Editing an antibody Fv against a Streptomyces toxin-antitoxin repressor

The starting design is a 229-residue antibody Fv that sits on a mostly helical face of its target, the cytotoxic translational repressor of a toxin-antitoxin stability system from Streptomyces jumonjinensis. Every structure and every verdict on binding here comes from computation, with no experiment behind it.

Target sequence: MTWRVIIPTDFQQRIWDLPPGPRSALHDFVAERLRIDPHAATSPYGQDPGGPVQVRTAAVGPLITAWIVSAKSGDITLVELVHAG

Starting design: VH: EVQLVQSGAEVKKPGSSVKVSCKASGYTFTDYDINWVRQAPGQGLEWMGEIVLKAELIFYAQKFQGRVTITADKSTSTAYMELSSLRSEDTAVYYCARNLTPRYEDNYFGYWGQGTTVTVSS VL: DIQMTQSPSSLSASVGDRVTITCRISENIDNYLAWYQQKPGKAPKLLIYAADNLEDGVPSRFSGSGSGTDFTLTISSLQPEDFATYYCQHYYKLPFTFGQGTKLEIK

Heavy- and light-chain residues carry the prefixes H: and L:, while target residues have none. Numbering is sequential along each chain, not by an antibody scheme.

CDR-H2 supplies much of the starting interface. H:V52 touches H27, H:A55 lies against V30 and A31, H:L57 meets V5, I7 and V30, and H:F59 sits among Q12, I15, W16 and H27. H:K54 touches A31 and hydrogen-bonds through its backbone to R35, which also forms a salt bridge with H:E56. In CDR-H3, H:Y104 contacts H27 and D28, and H:E105 contacts P20 and S24. From the light chain, L:Y32 and L:Y92 flank P20, the L:Y92 backbone bonds to R23, and L:L94 rests on W16. Each mutant is built on the best design so far and compared with it.

The first mutant, H:L57Y, ranks worse than the start. Leucine lies on the hydrophobic patch of V5, I7 and V30, whereas the tyrosine mutant has no reliable pose from which to read contacts. A longer, rigid ring with a polar tip may suit that patch poorly.

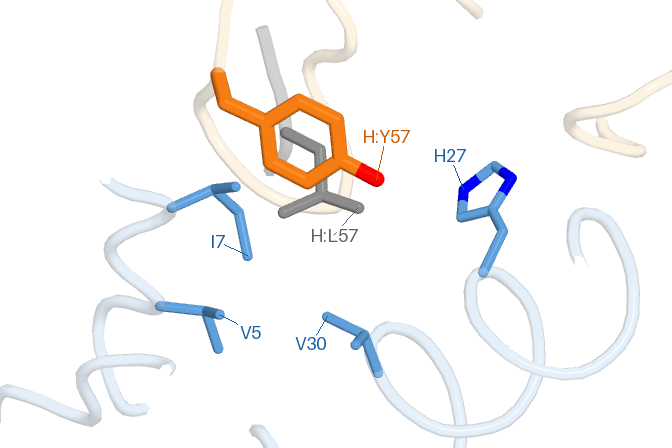
H:L57Y with target V5, I7, H27 and V30, showing the old side chain in gray, the new one in orange and target residues in blue. Dashes in these pictures mark polar contacts in a single prediction; the text goes by what most predictions agree on, which may be fewer bonds.

With H:L57P and L:Y92W together, the modelled interface deteriorates sharply, and the binder cannot be placed with confidence. Proline shortens the side chain facing V5, I7 and V30 and constrains the backbone, while tryptophan enlarges the ring beside P20. This mutant cannot tell which edit is responsible.

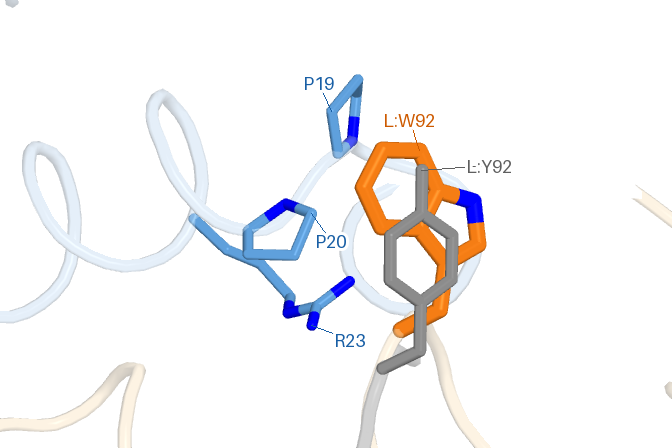
L:Y92W with target P19, P20 and R23.

Combining H:V52L with H:L57T lowers predicted affinity. The first edit lengthens the side chain that touches H27, and the second offers a small polar residue to the hydrophobic patch. Crowding or lost burial could be the cause, but the pose is uncertain and the edits are not separated.

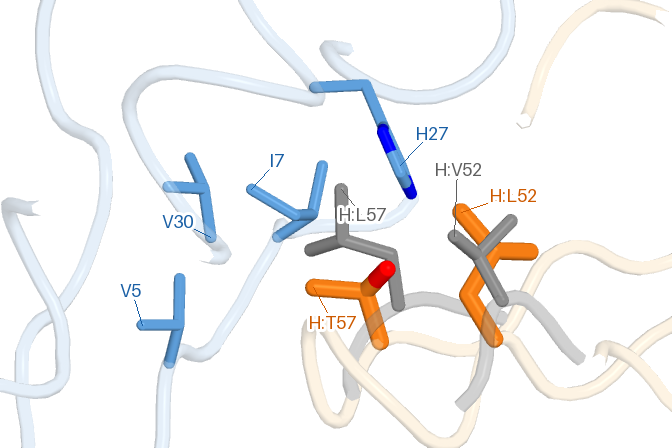
H:L57T and H:V52L with target V5, I7, H27 and V30.

H:F59V is predicted to be severely damaging. The phenyl ring spans Q12, I15, W16 and H27, linking two helical stretches of the target. No dependable pose emerges with valine, which is probably too short to cover that surface.

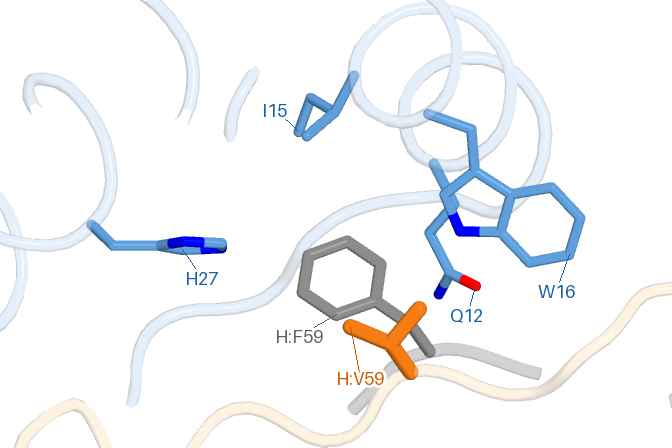
H:F59V with target Q12, I15, W16 and H27.

The H:A55M mutant ranks far worse. Alanine's methyl group sits directly against V30 and A31, so the helix may leave no room for methionine. That remains an inference, since the new contacts are unresolved.

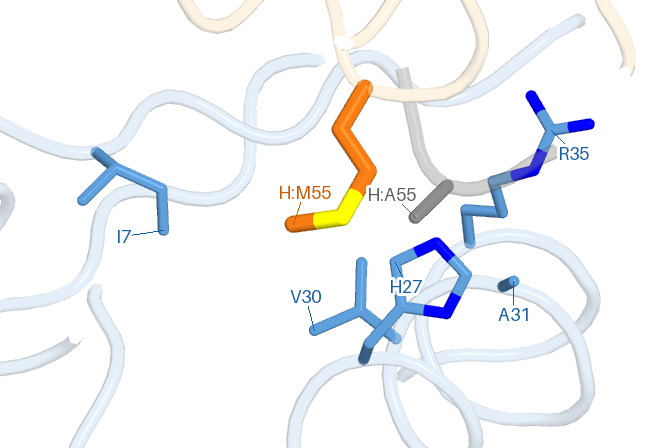
H:A55M with target I7, H27, V30, A31 and R35.

Predicted affinity decreases steeply for H:A55Y paired with H:E105L, and no trustworthy pose results. Tyrosine again adds bulk facing V30 and A31, while leucine removes the charge beside P20 and S24. The result fits a size limit at H:A55, though either edit could contribute.

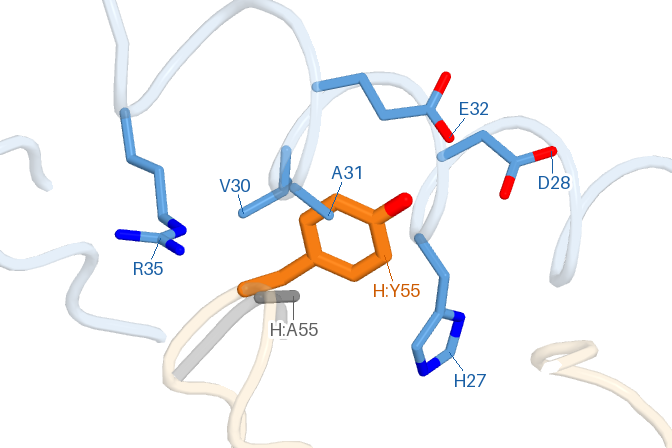
H:A55Y, laid onto the earlier design's pose, with target H27, D28, V30, A31, E32 and R35.

For H:N107A with L:D30G, the modelled interface deteriorates. Neither original residue touches the target consistently, and the mutant's placement is unsure, so contacts do not explain the loss. An indirect effect on loop shape is possible.

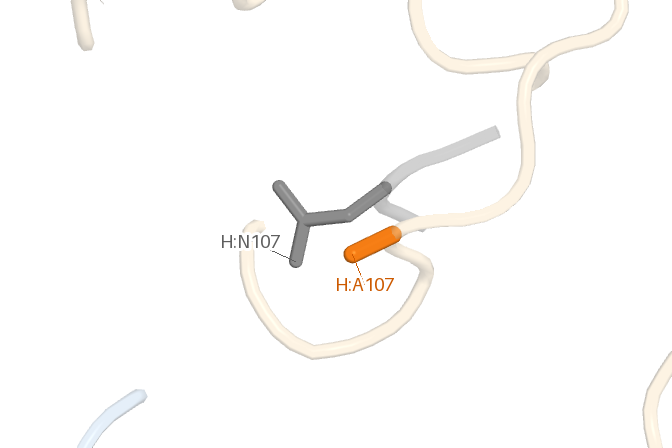
H:N107A, with no target residue close enough to be drawn.

H:L57I ranks worse. Isoleucine matches leucine in size and hydrophobicity but branches nearer the backbone, and it yields no settled pose. Together with the earlier edits here, this suggests that V5, I7 and V30 favor leucine's particular shape. The start remains the best design so far.

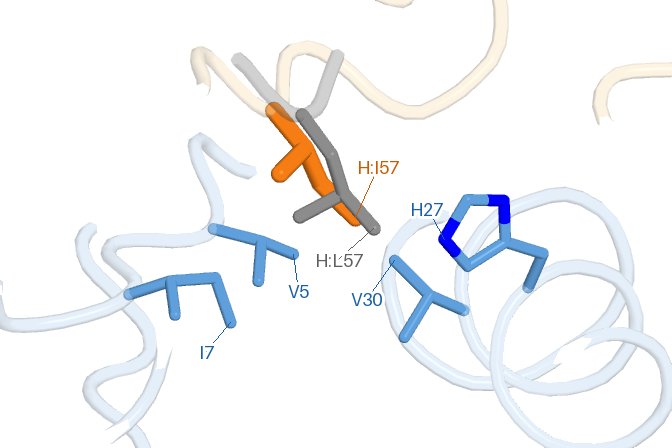
H:L57I with target V5, I7, H27 and V30.

With L:Y92W alone, predicted affinity increases. Tryptophan keeps both the contact with P20 and the backbone hydrogen bond to R23, and its broader face may cover the proline ring more fully. Elsewhere, H:E105 gains a salt bridge with R23 and H:K54 loses touch with A31. The result points to H:L57P as the likely liability in the earlier pairing. L:Y92W is carried forward.

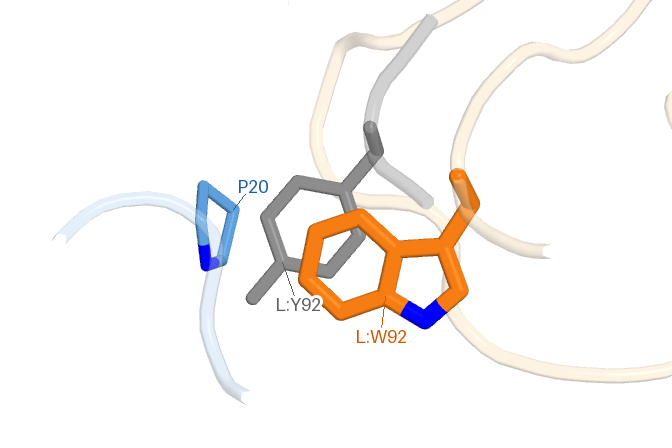
L:Y92W with target P20.

L:L94D is predicted to be highly damaging. In the best design so far, this leucine rests on W16 and its backbone bonds to Q13. The aspartate mutant lacks a credible pose, plausibly because a short, charged side chain is a poor partner for the indole ring.

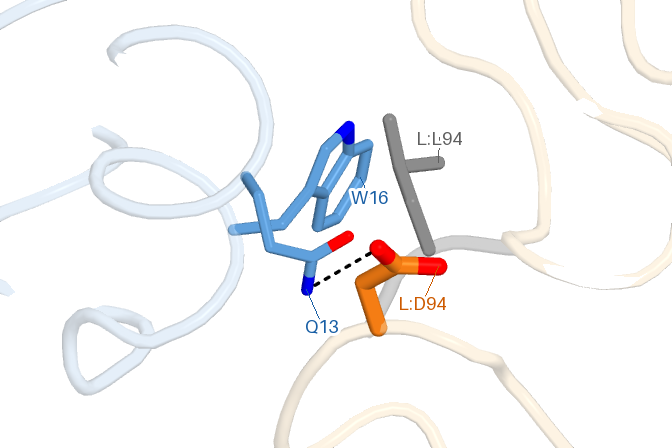
L:L94D with target Q13 and W16.

The modelled interface improves with H:N107A and L:F96R together. H:N107 only grazes W16, and alanine makes no lasting contact. L:F96 gives up its contact with W16, and the arginine lands near the like charge of R23, which would ordinarily be unfavorable. The edited residues' own contacts therefore do not explain the gain. Around them, H:Y104 and L:L94 pick up R23 and L:P95 picks up W16, while contacts from H:L57 to I7, H:Q65 to T9 and H:Y104 to D28 disappear. The binder may be settling into a better fit around W16 and R23. Neither edit can take sole credit, and both are kept.

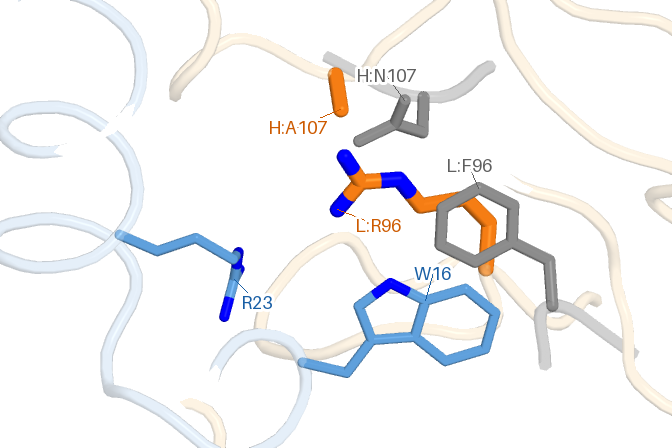
L:F96R and H:N107A with target W16 and R23.

Adding H:K54Y and H:L57D gives a mutant that ranks much worse and has no clear pose. H:K54 contributes a backbone bond to R35, which tyrosine could in principle retain. Aspartate puts a charge where leucine meets V5 and V30, making it the more natural suspect, although it is not isolated here.

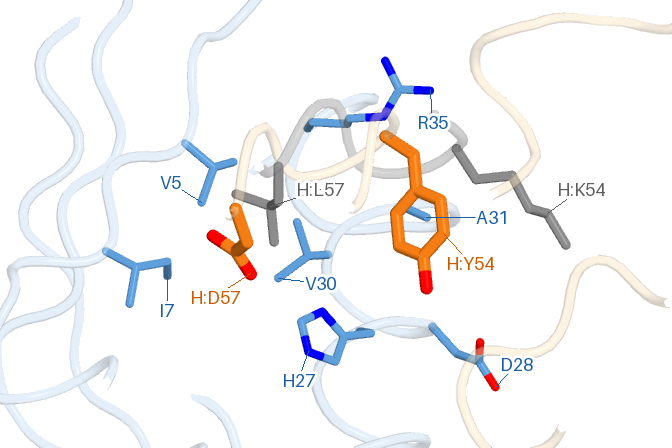
H:K54Y and H:L57D with target V5, I7, H27, D28, V30, A31 and R35.

L:L94V causes a large decrease in predicted affinity. Leucine at this stage touches both W16 and R23 and forms a backbone-to-backbone hydrogen bond with W16. Valine keeps only the nonpolar contact with W16. Also lost are contacts from H:W47 to W16, H:F59 to H27 and H:E105 to P20. In exchange, H:L57 regains I7, H:Y104 bonds to the S24 backbone and H:E105 forms a salt bridge with R23, but these evidently do not compensate. Taken with L:L94D, this suggests the position needs both hydrophobicity and reach.

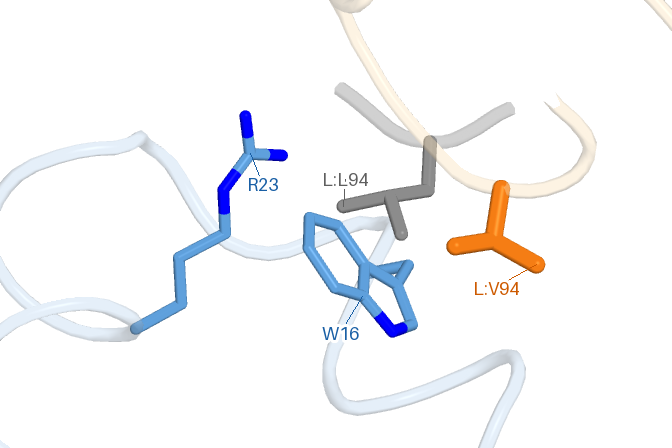
L:L94V with target W16 and R23.

H:F59Y is predicted to be advantageous. The ring keeps its contacts with Q12, W16 and H27 and adds a hydrogen bond to H27, although the H:K54 backbone bond to R35 is lost. Unlike valine, tyrosine preserves the aromatic surface, and its hydroxyl is the likely source of the new bond. This mutant becomes the best design so far.

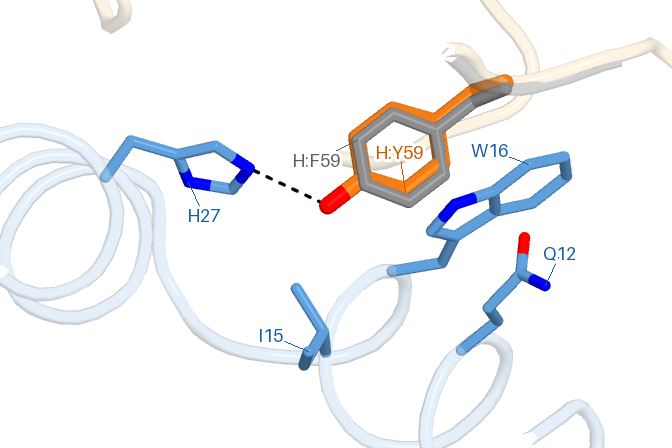
H:F59Y with target Q12, I15, W16 and H27.

With L:P95S, the modelled interface deteriorates greatly. Proline sits against W16, which serine hardly reaches. The neighboring L:L94 loses its backbone bond with W16, H:Y104 loses its contact with S24, and H:E105 loses its backbone bond to S24, while H:Y60 gains a backbone bond to Q12. Proline probably provides both a nonpolar surface and the rigidity that holds CDR-L3 in place.

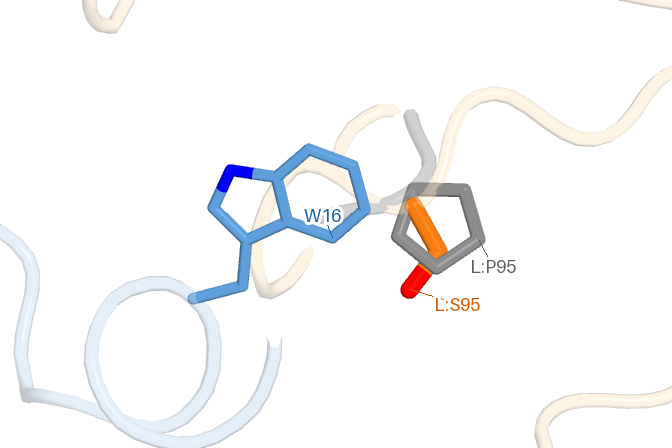
L:P95S with target W16.

The best design overall carries H:F59Y, H:N107A, L:Y92W and L:F96R. It ranks far better than the start, and its interface is predicted with confidence.

Final design: VH: EVQLVQSGAEVKKPGSSVKVSCKASGYTFTDYDINWVRQAPGQGLEWMGEIVLKAELIYYAQKFQGRVTITADKSTSTAYMELSSLRSEDTAVYYCARNLTPRYEDAYFGYWGQGTTVTVSS VL: DIQMTQSPSSLSASVGDRVTITCRISENIDNYLAWYQQKPGKAPKLLIYAADNLEDGVPSRFSGSGSGTDFTLTISSLQPEDFATYYCQHYWKLPRTFGQGTKLEIK

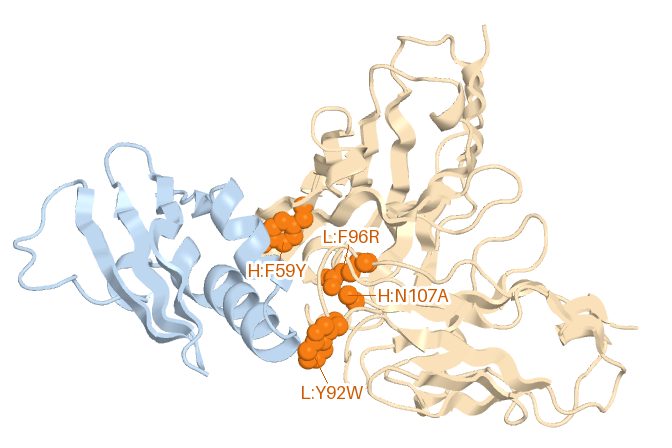
The whole final complex, with the target in pale blue, the binder in pale orange and side chains that differ from the start as orange spheres.

For this target, the predictions favor a close, largely nonpolar fit around W16, supplied by H:W47, H:Y59, L:L94 and L:P95, with leucine's reach and proline's rigidity preserved. They favor an aromatic residue at H:59, preferably tyrosine to hydrogen-bond with H27, and tryptophan at L:92 beside P20. CDR-H2 does best with a small alanine at H:55 against V30 and A31, and leucine at H:57 toward the hydrophobic patch around I7. The final model also pairs H:E56 with R35 and lays H:Y104 and H:E105 along the helix from P20 to H27, though none of these is tested alone. H:A107 and L:R96 are supported only as a pair. The predictions argue against bulk at H:55, replacing the leucine at H:57, removing the ring at H:59, and shorter or polar side chains at L:94 and L:95.